Side-chain preferences of a nanobody against an anti-sigma factor antagonist

A tyrosine in a loop is the only aromatic residue at the site considered here, a largely helical surface of an anti-sigma factor antagonist from Desulfovibrionaceae. The binder is a nanobody, and each mutant is made from and compared with the working design, the best sequence so far. Every structure and every effect on binding is computed, not measured.

Target sequence: MGAGWKMESSIDKALIKIIGEVDFTGTPELREEMHDFVKNTAGEVQVDLSELDYLDSSGLASLIELRRILSKEGRSVRIIAVTEQVDRLLNLTQVKSLFGVT

Starting nanobody: EVQLVESGGGLVQAGGSLRLSCAASGFTVSTSIMGWYRQAPGKQRVVVASILGGDFTGYANSVKGRFTISRDNAKNTVYLQMNSLKPEDTAVYYCARLRMGPGGNIISWGQGTQVTVSS

Predicted structure:
Amino acid sequence: MGAGWKMESSIDKALIKIIGEVDFTGTPELREEMHDFVKNTAGEVQVDLSELDYLDSSGLASLIELRRILSKEGRSVRIIAVTEQVDRLLNLTQVKSLFGVT
Amino acid sequence: EVQLVESGGGLVQAGGSLRLSCAASGFTVSTSIMGWYRQAPGKQRVVVASILGGDFTGYANSVKGRFTISRDNAKNTVYLQMNSLKPEDTAVYYCARLRMGPGGNIISWGQGTQVTVSS
Repeated sequence: MGAGWKMESSIDKALIKIIGEVDFTGTPELREEMHDFVKNTAGEVQVDLSELDYLDSSGLASLIELRRILSKEGRSVRIIAVTEQVDRLLNLTQVKSLFGVT
Repeated sequence: EVQLVESGGGLVQAGGSLRLSCAASGFTVSTSIMGWYRQAPGKQRVVVASILGGDFTGYANSVKGRFTISRDNAKNTVYLQMNSLKPEDTAVYYCARLRMGPGGNIISWGQGTQVTVSS
């Protein structure tokens, strides 16, 4: 029994990759994994969304929360890869600047 | 079936205020990405504001400080409070429901409500 999503991570690179379909049923677990990742890393967190297939309100809110958590520690987040559809969603919601995506 | 019904538009003098409402049915606004968009005559529909989970919001630069998006989960309704209105705010305002998934990012649009700001 697996979730419709997973997170792959590299502690050394402070990199996470979110894969698959993230909806409100999966985001509590995603947030917990993100919190654990933050505790075990330093510096800027890099986020790869190139294999993300589905994202709703709670999923997007989880990414914004990650940014806020890191900001409290003087750290930042940067989305390093997106699909065209992810890029359009960030533009349509006007939250793109929060993540250093240009 | 999913419906988005905008209301609250009208004619207002520059400097005035209006509050738009978007009553939703067939889905829950509190678990959706909701946004307000506008289309001026002869122009493309552009983003005005969005609201998502955790009450996070996004605003177009042209409306920051003047417009506020909010929601009432008990009424399943999204609002746009528009203050300090300018003639360039004249447009049809649309409510929309978004998510990233198959079929694109916009799931549904409302029918629109006209806002006209006179100088």

Residues are numbered sequentially along each chain, without an antibody numbering scheme.

1. M100L replaces a CDR3 methionine that lies against target Y54, L55, Q85, V86 and L89. The mutant is disfavored by the calculation and set aside. Leucine no longer reaches L89, and the backbone of binder G101 loses its hydrogen bond to Q85. A shorter, branched side chain probably spans the distance between the target's loop and helix less well.

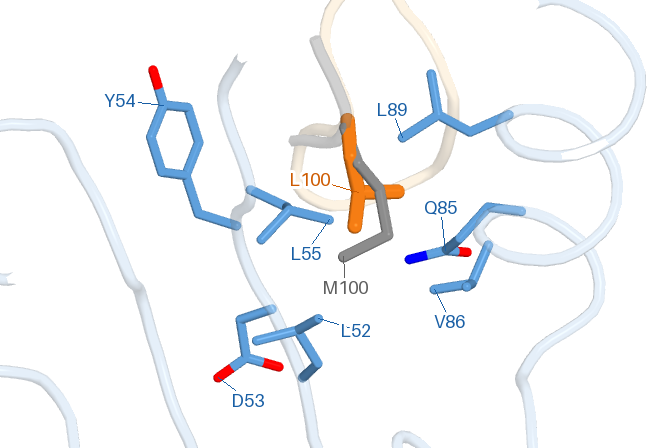
M100L near target Y54, L55, Q85 and L89, with the old side chain in gray, the new one in orange and target residues in blue. Only one of the repeated predictions is pictured each time, with dashes for its possible hydrogen bonds; the text goes by what most predictions agree on, which may be fewer bonds.

2. R99K exchanges one basic residue for another in CDR3, where the arginine has no lasting contact with the target. Predicted binding is essentially unchanged, and arginine stays. Lysine also makes no stable contact, which, with the conserved charge, probably explains the indifference.

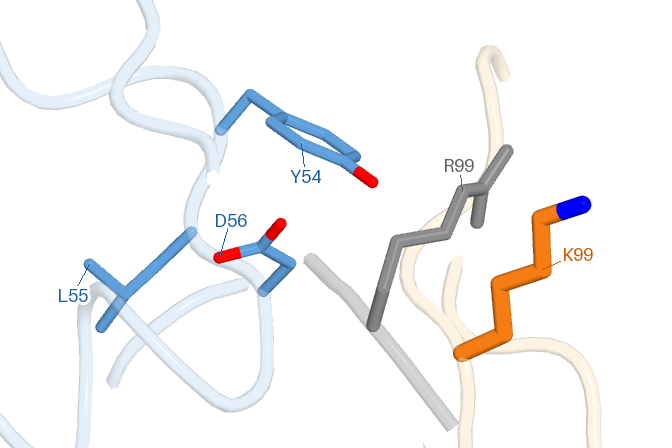
R99K, shown with target Y54, L55 and D56.

3. G58I/N105I alters a CDR2 glycine that only grazes target T93, Q94 and V95, and a CDR3 asparagine that hydrogen-bonds to the backbone of target Q85. The result is a predicted gain, and this mutant becomes the working design. I58 rests on target Q94, V95 and L98, and I105 on target R88, L89 and L92. The added nonpolar packing apparently outweighs the hydrogen bonds to Q85 lost from binder positions 101 and 105, though neither substitution is tested alone here.

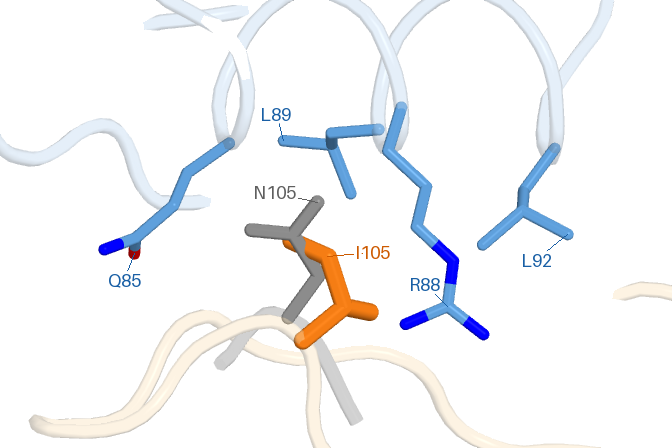
N105I beside target Q85, R88, L89 and L92.

4. I58Q/I105N puts amides in place of the isoleucines that cover target Q94, V95 and L98 and target R88, L89 and L92, respectively. This is a poorer predicted binder, so both isoleucines remain. Q58 hydrogen-bonds to the Q94 backbone but leaves V95, while N105 and the backbones of binder G101 and G104 bond to target Q85. Polar groups must give up water to form such bonds, which may be why they fail to repay the lost packing.

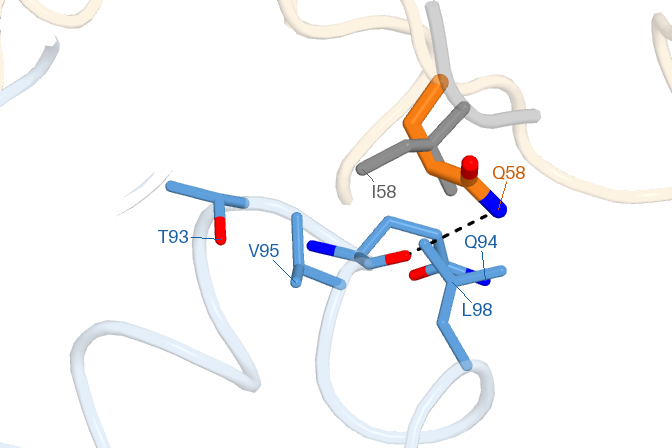
I58Q beside target T93, Q94, V95 and L98.

5. I105Y introduces an aromatic ring where isoleucine meets target R88, L89 and L92. The calculation strongly disfavors it, and it is dropped. Tyrosine retains R88 and L92 but misses L89, suggesting that a flat ring fits this helical surface less closely than a compact aliphatic group.

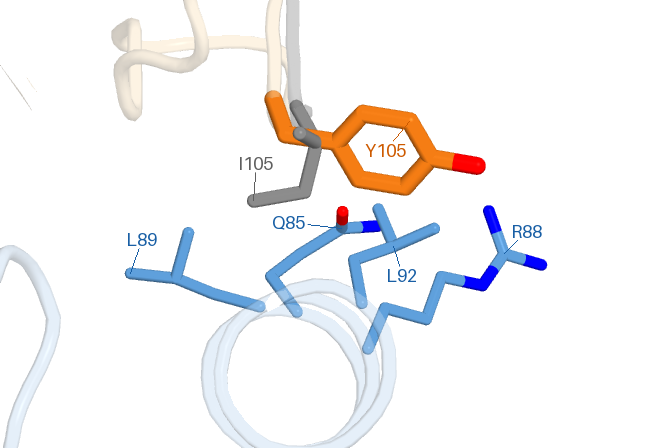
I105Y with target Q85, R88, L89 and L92.

6. S32D/M100L changes a CDR1 serine in marginal contact with target S57, along with the methionine that bridges target Y54 and L55 to Q85, V86 and L89. A large predicted loss follows, and neither substitution is kept. L100 shifts toward the loop, touching target D53 and making a backbone hydrogen bond with L55, but gives up V86 and L89. That retreat from the helix probably contributes; D32 still only brushes S57, so its share is unclear.

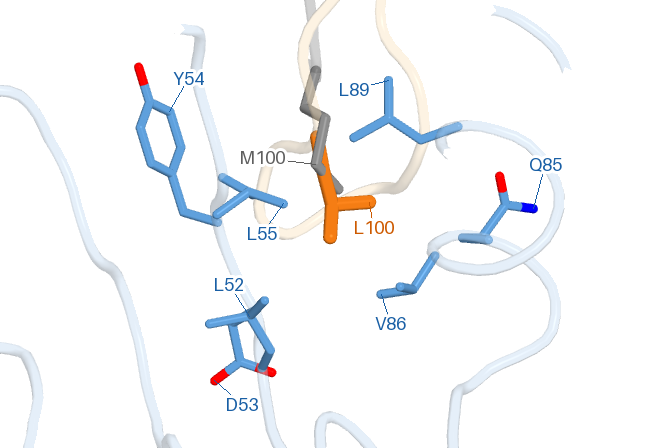
M100L among target D53, Y54, L55, Q85, V86 and L89.

7. I33W/I58S enlarges a CDR1 residue seated on target S57, L60 and L89, and shrinks the one on target Q94, V95 and L98. The mutant is a much poorer predicted binder and is discarded. Tryptophan adds target D56 and T93, while the serine bonds to the Q94 backbone but abandons V95 and L98. Binder G53, L98 and M100 also lose contacts. The bulky ring may displace its neighbors, although its effect cannot be separated from the lost packing at position 58.

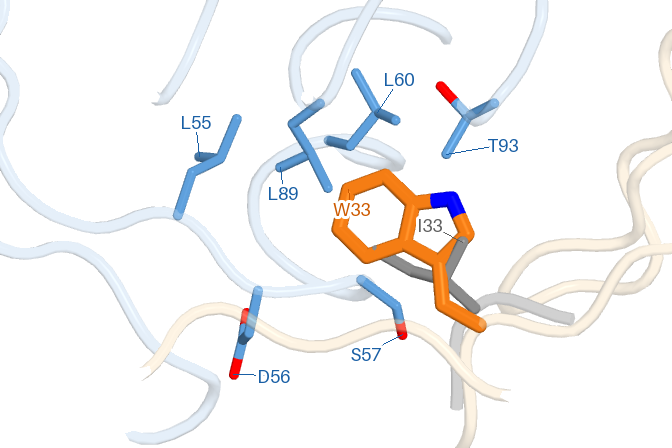
I33W surrounded by target D56, S57, L60, L89 and T93.

8. S32D/G53Y replaces the serine that skims target S57 and a CDR2 glycine whose backbone hydrogen-bonds to that residue. The calculation shows no clear preference, and the working design stands. Y53 preserves the bond and leans on target S57 and S58, while D32 stays peripheral. Both substitutions may be neutral, or the extra packing may offset a cost of the aspartate.

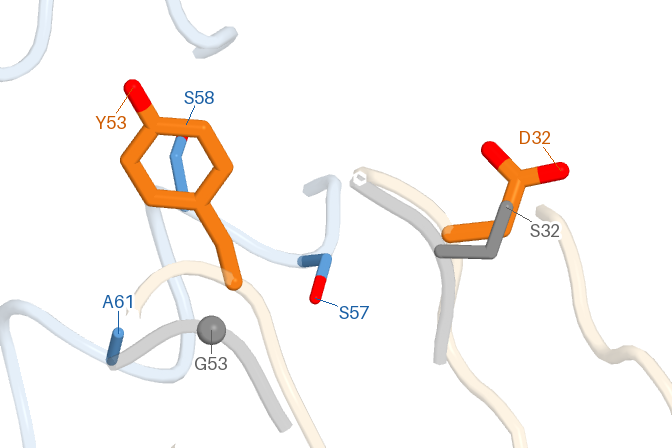
G53Y and S32D near target S57, S58 and A61.

9. M100Q/I107V substitutes the methionine lying on target Y54, L55, Q85, V86 and L89, and trims a CDR3 isoleucine at the fringe of target R88 and L92. The predicted loss is large, and the pair is rejected. Glutamine bonds to the backbone of target D53 and L55 and still touches Y54, but leaves the helix. Since V107 remains marginal, the polar group at position 100 is the likelier cause, though it is not isolated.

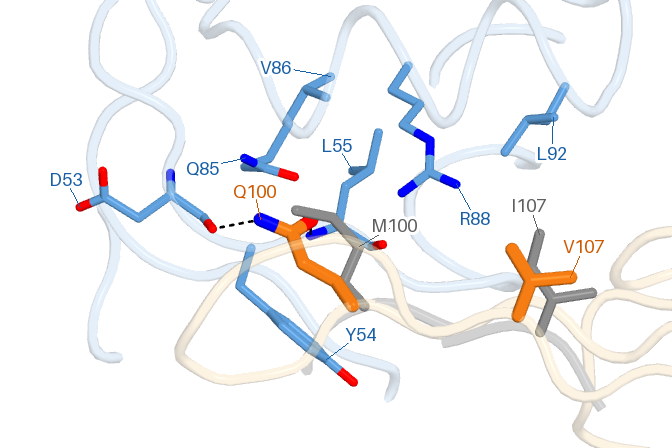
M100Q and I107V with target D53, Y54, L55, R88 and L92.

10. M100L/I105N changes two residues that share target L89, the methionine extending to Y54 and L55 and the isoleucine to R88 and L92. The calculation disfavors the combination, which is not retained. L100 again takes up the loop at the expense of target V86 and L89, and N105 finds no stable partner. Reduced coverage of the helix is a plausible reason.

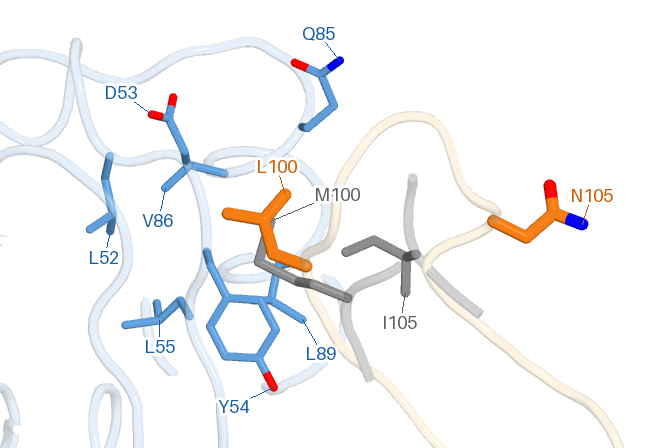
M100L and I105N with target D53, Y54, L55, Q85, V86 and L89.

11. L98Y/P102N replaces a CDR3 leucine resting on target L89 and L92 and a proline with no persistent target contact. This mutant is strongly disfavored by the calculation and goes no further. Y98 hydrogen-bonds to the L92 backbone and lies against target L92 and T93, but loses L89; N102 remains unengaged. Either uncovering L89 or loosening the loop by removing proline could be responsible.

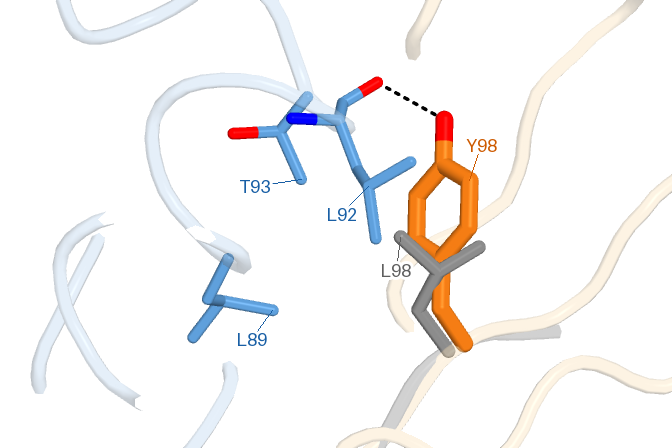
L98Y facing target L89, L92 and T93.

12. L52I moves the branch point of a CDR2 side chain that touches target L60. The mutant is a better predicted binder and becomes the working design. Isoleucine keeps L60 and adds target I64, while binder F56 gains contact with target R68. Because size and hydrophobicity hardly change, the benefit probably comes from shape.

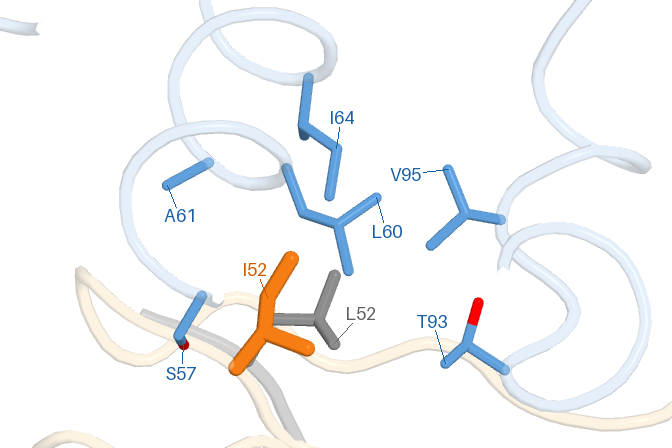
L52I beside target S57, L60, A61 and I64.

13. T31I makes a CDR1 residue more hydrophobic where it has only glancing contact with target S57. There is no appreciable predicted gain or loss, and threonine is kept. Isoleucine engages S57 no further, so the position is probably too remote for added hydrophobicity to matter.

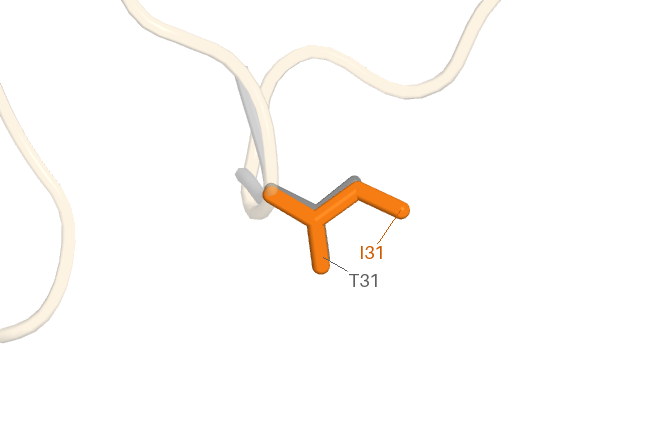
T31I, with no target residue near enough to be drawn.

14. I105G removes the side chain that covers target R88, L89 and L92. The outcome is a large predicted loss, and isoleucine stays. Glycine holds no lasting contact, and binder F56 trades target A61 and R68 for target L98. This single substitution supports the importance of packing at position 105, although added loop flexibility may also count.

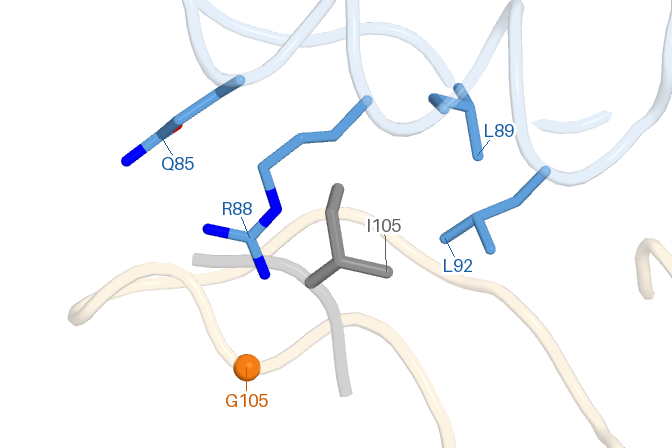
I105G opposite target Q85, R88, L89 and L92.

15. G53A/F56V adds a methyl group to the glycine bonded to target S57 and shortens a CDR2 phenylalanine spread over target A61, I64, E65 and R68. The pair is favored by the calculation and enters the working design. A53 keeps the backbone bond and nestles against target S57 and S58, whereas V56 touches only I64. Binder I52 now reaches A61, and binder I58 reaches I64. CDR2 may therefore sit more snugly on the helix, but the credit cannot be divided between the substitutions.

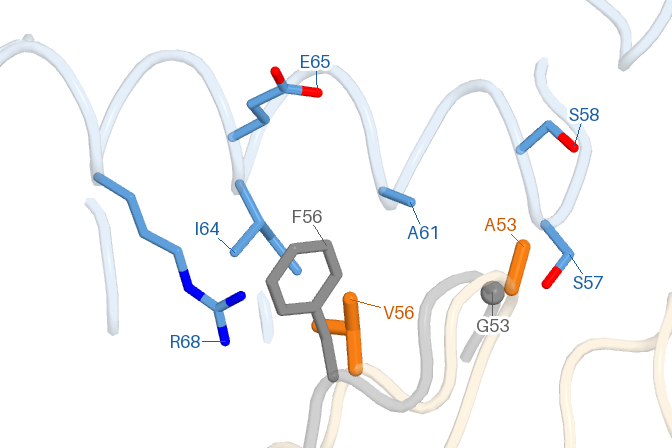
F56V and G53A along target S57, S58, A61, I64, E65 and R68.

16. L98Y, now alone, replaces the binder leucine that lies on target L89 and L92. It gives a far poorer predicted binder and is not adopted. Tyrosine retains only L92, and binder I58 parts from target I64. L89 is lost in both mutants carrying this substitution, suggesting that a poorly fitting ring could also explain mutant 11 without the proline change.

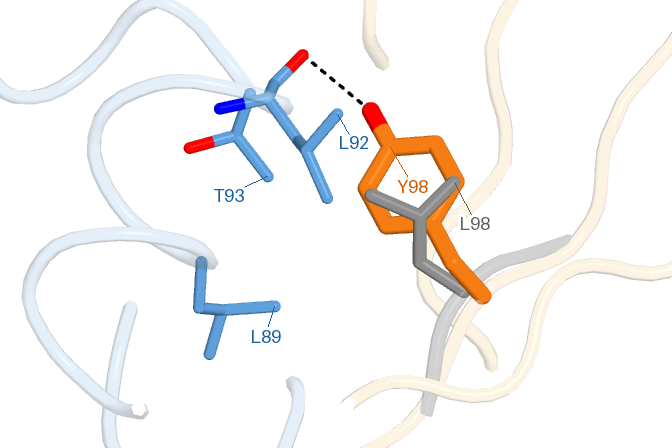
L98Y next to target L89, L92 and T93.

17. M100L/I105L places leucine at both the position spanning target Y54, L55, Q85, V86 and L89 and the one covering target R88, L89 and L92. The calculation heavily disfavors this mutant, leaving the working design unchanged. L100 keeps only Q85 and L89, and L105 gains a backbone bond to Q85 but loses L92. Hydrophobicity alone appears insufficient without suitable reach and branching.

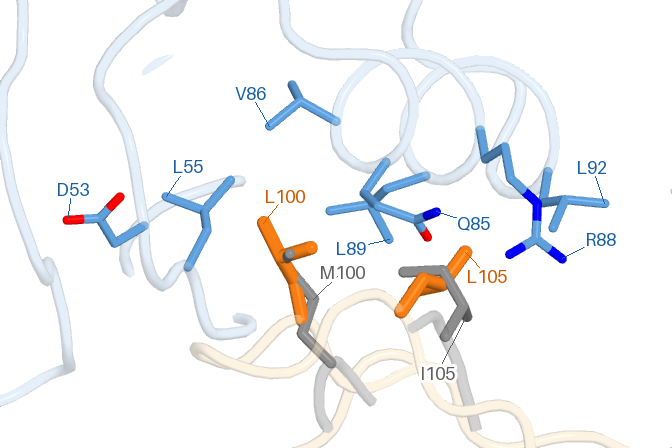
M100L and I105L with target L55, Q85, V86, R88, L89 and L92.

18. S50D/L98A replaces a CDR2 serine that touches target T93 and bonds to its backbone, and truncates the leucine on target L89 and L92. The result is a predicted loss, and both are set aside. D50 bonds to target Q94 instead, and A98 scarcely reaches L92. Binder Y37 loses its bond to the L92 backbone, and binder I105 its packing on that residue. New contacts with L92 from binder Y37 and I107 apparently do not compensate, and either substitution could bear the cost.

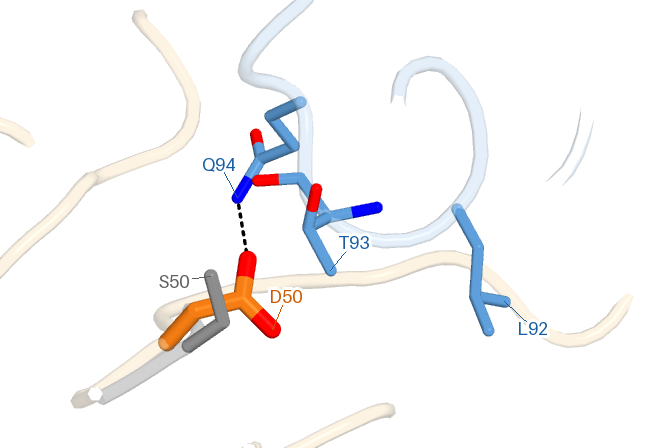
S50D beside target L92, T93 and Q94.

The best design overall is mutant 15, which carries L52I/G53A/F56V/G58I/N105I. It is a far better predicted binder than the starting nanobody, and its interface is modelled with confidence.

Final sequence: EVQLVESGGGLVQAGGSLRLSCAASGFTVSTSIMGWYRQAPGKQRVVVASIIAGDVTIYANSVKGRFTISRDNAKNTVYLQMNSLKPEDTAVYYCARLRMGPGGIIISWGQGTQVTVSS

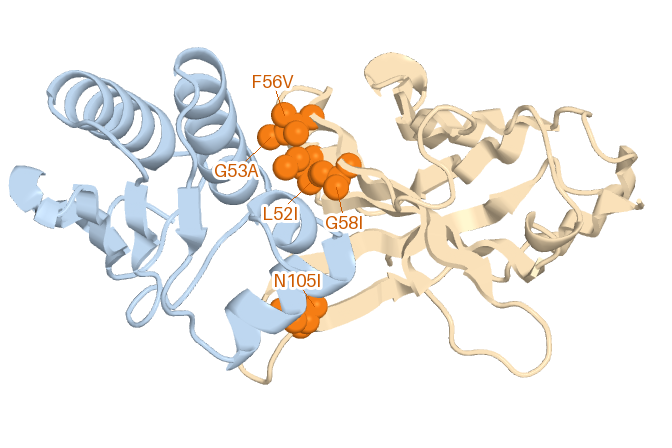
The whole final complex, with the target in pale blue, the binder in pale orange and side chains that differ from the start as orange spheres.

Against this target, the predictions favor closely fitted, nonaromatic hydrophobic side chains. In CDR3, binder L98 and I105 cover target L89 and L92, while the long, flexible M100 links that helix to the loop bearing target Y54. In CDR2, they favor isoleucine at position 52 against target L60, with alanine at 53 and valine at 56 supported as a pair. Isoleucine at 58, tested only alongside other substitutions, covers target I64, Q94, V95 and L98. Binder I33 lies between target L60 and L89, and framework V47 meets target Q94. Hydrogen bonds frame this packing, running from the backbones of binder S32 and A53 to target S57, and from binder Y37 and S50 to the backbone of target L92 and T93.

The predictions disfavor tyrosine at binder position 98 or 105, leucine at 100 and glycine at 105, all of which give up contact with target L89. They also disfavor the combinations that trade nonpolar packing for new hydrogen bonds, and they are indifferent to the substitutions tried at the peripheral positions 31 and 99.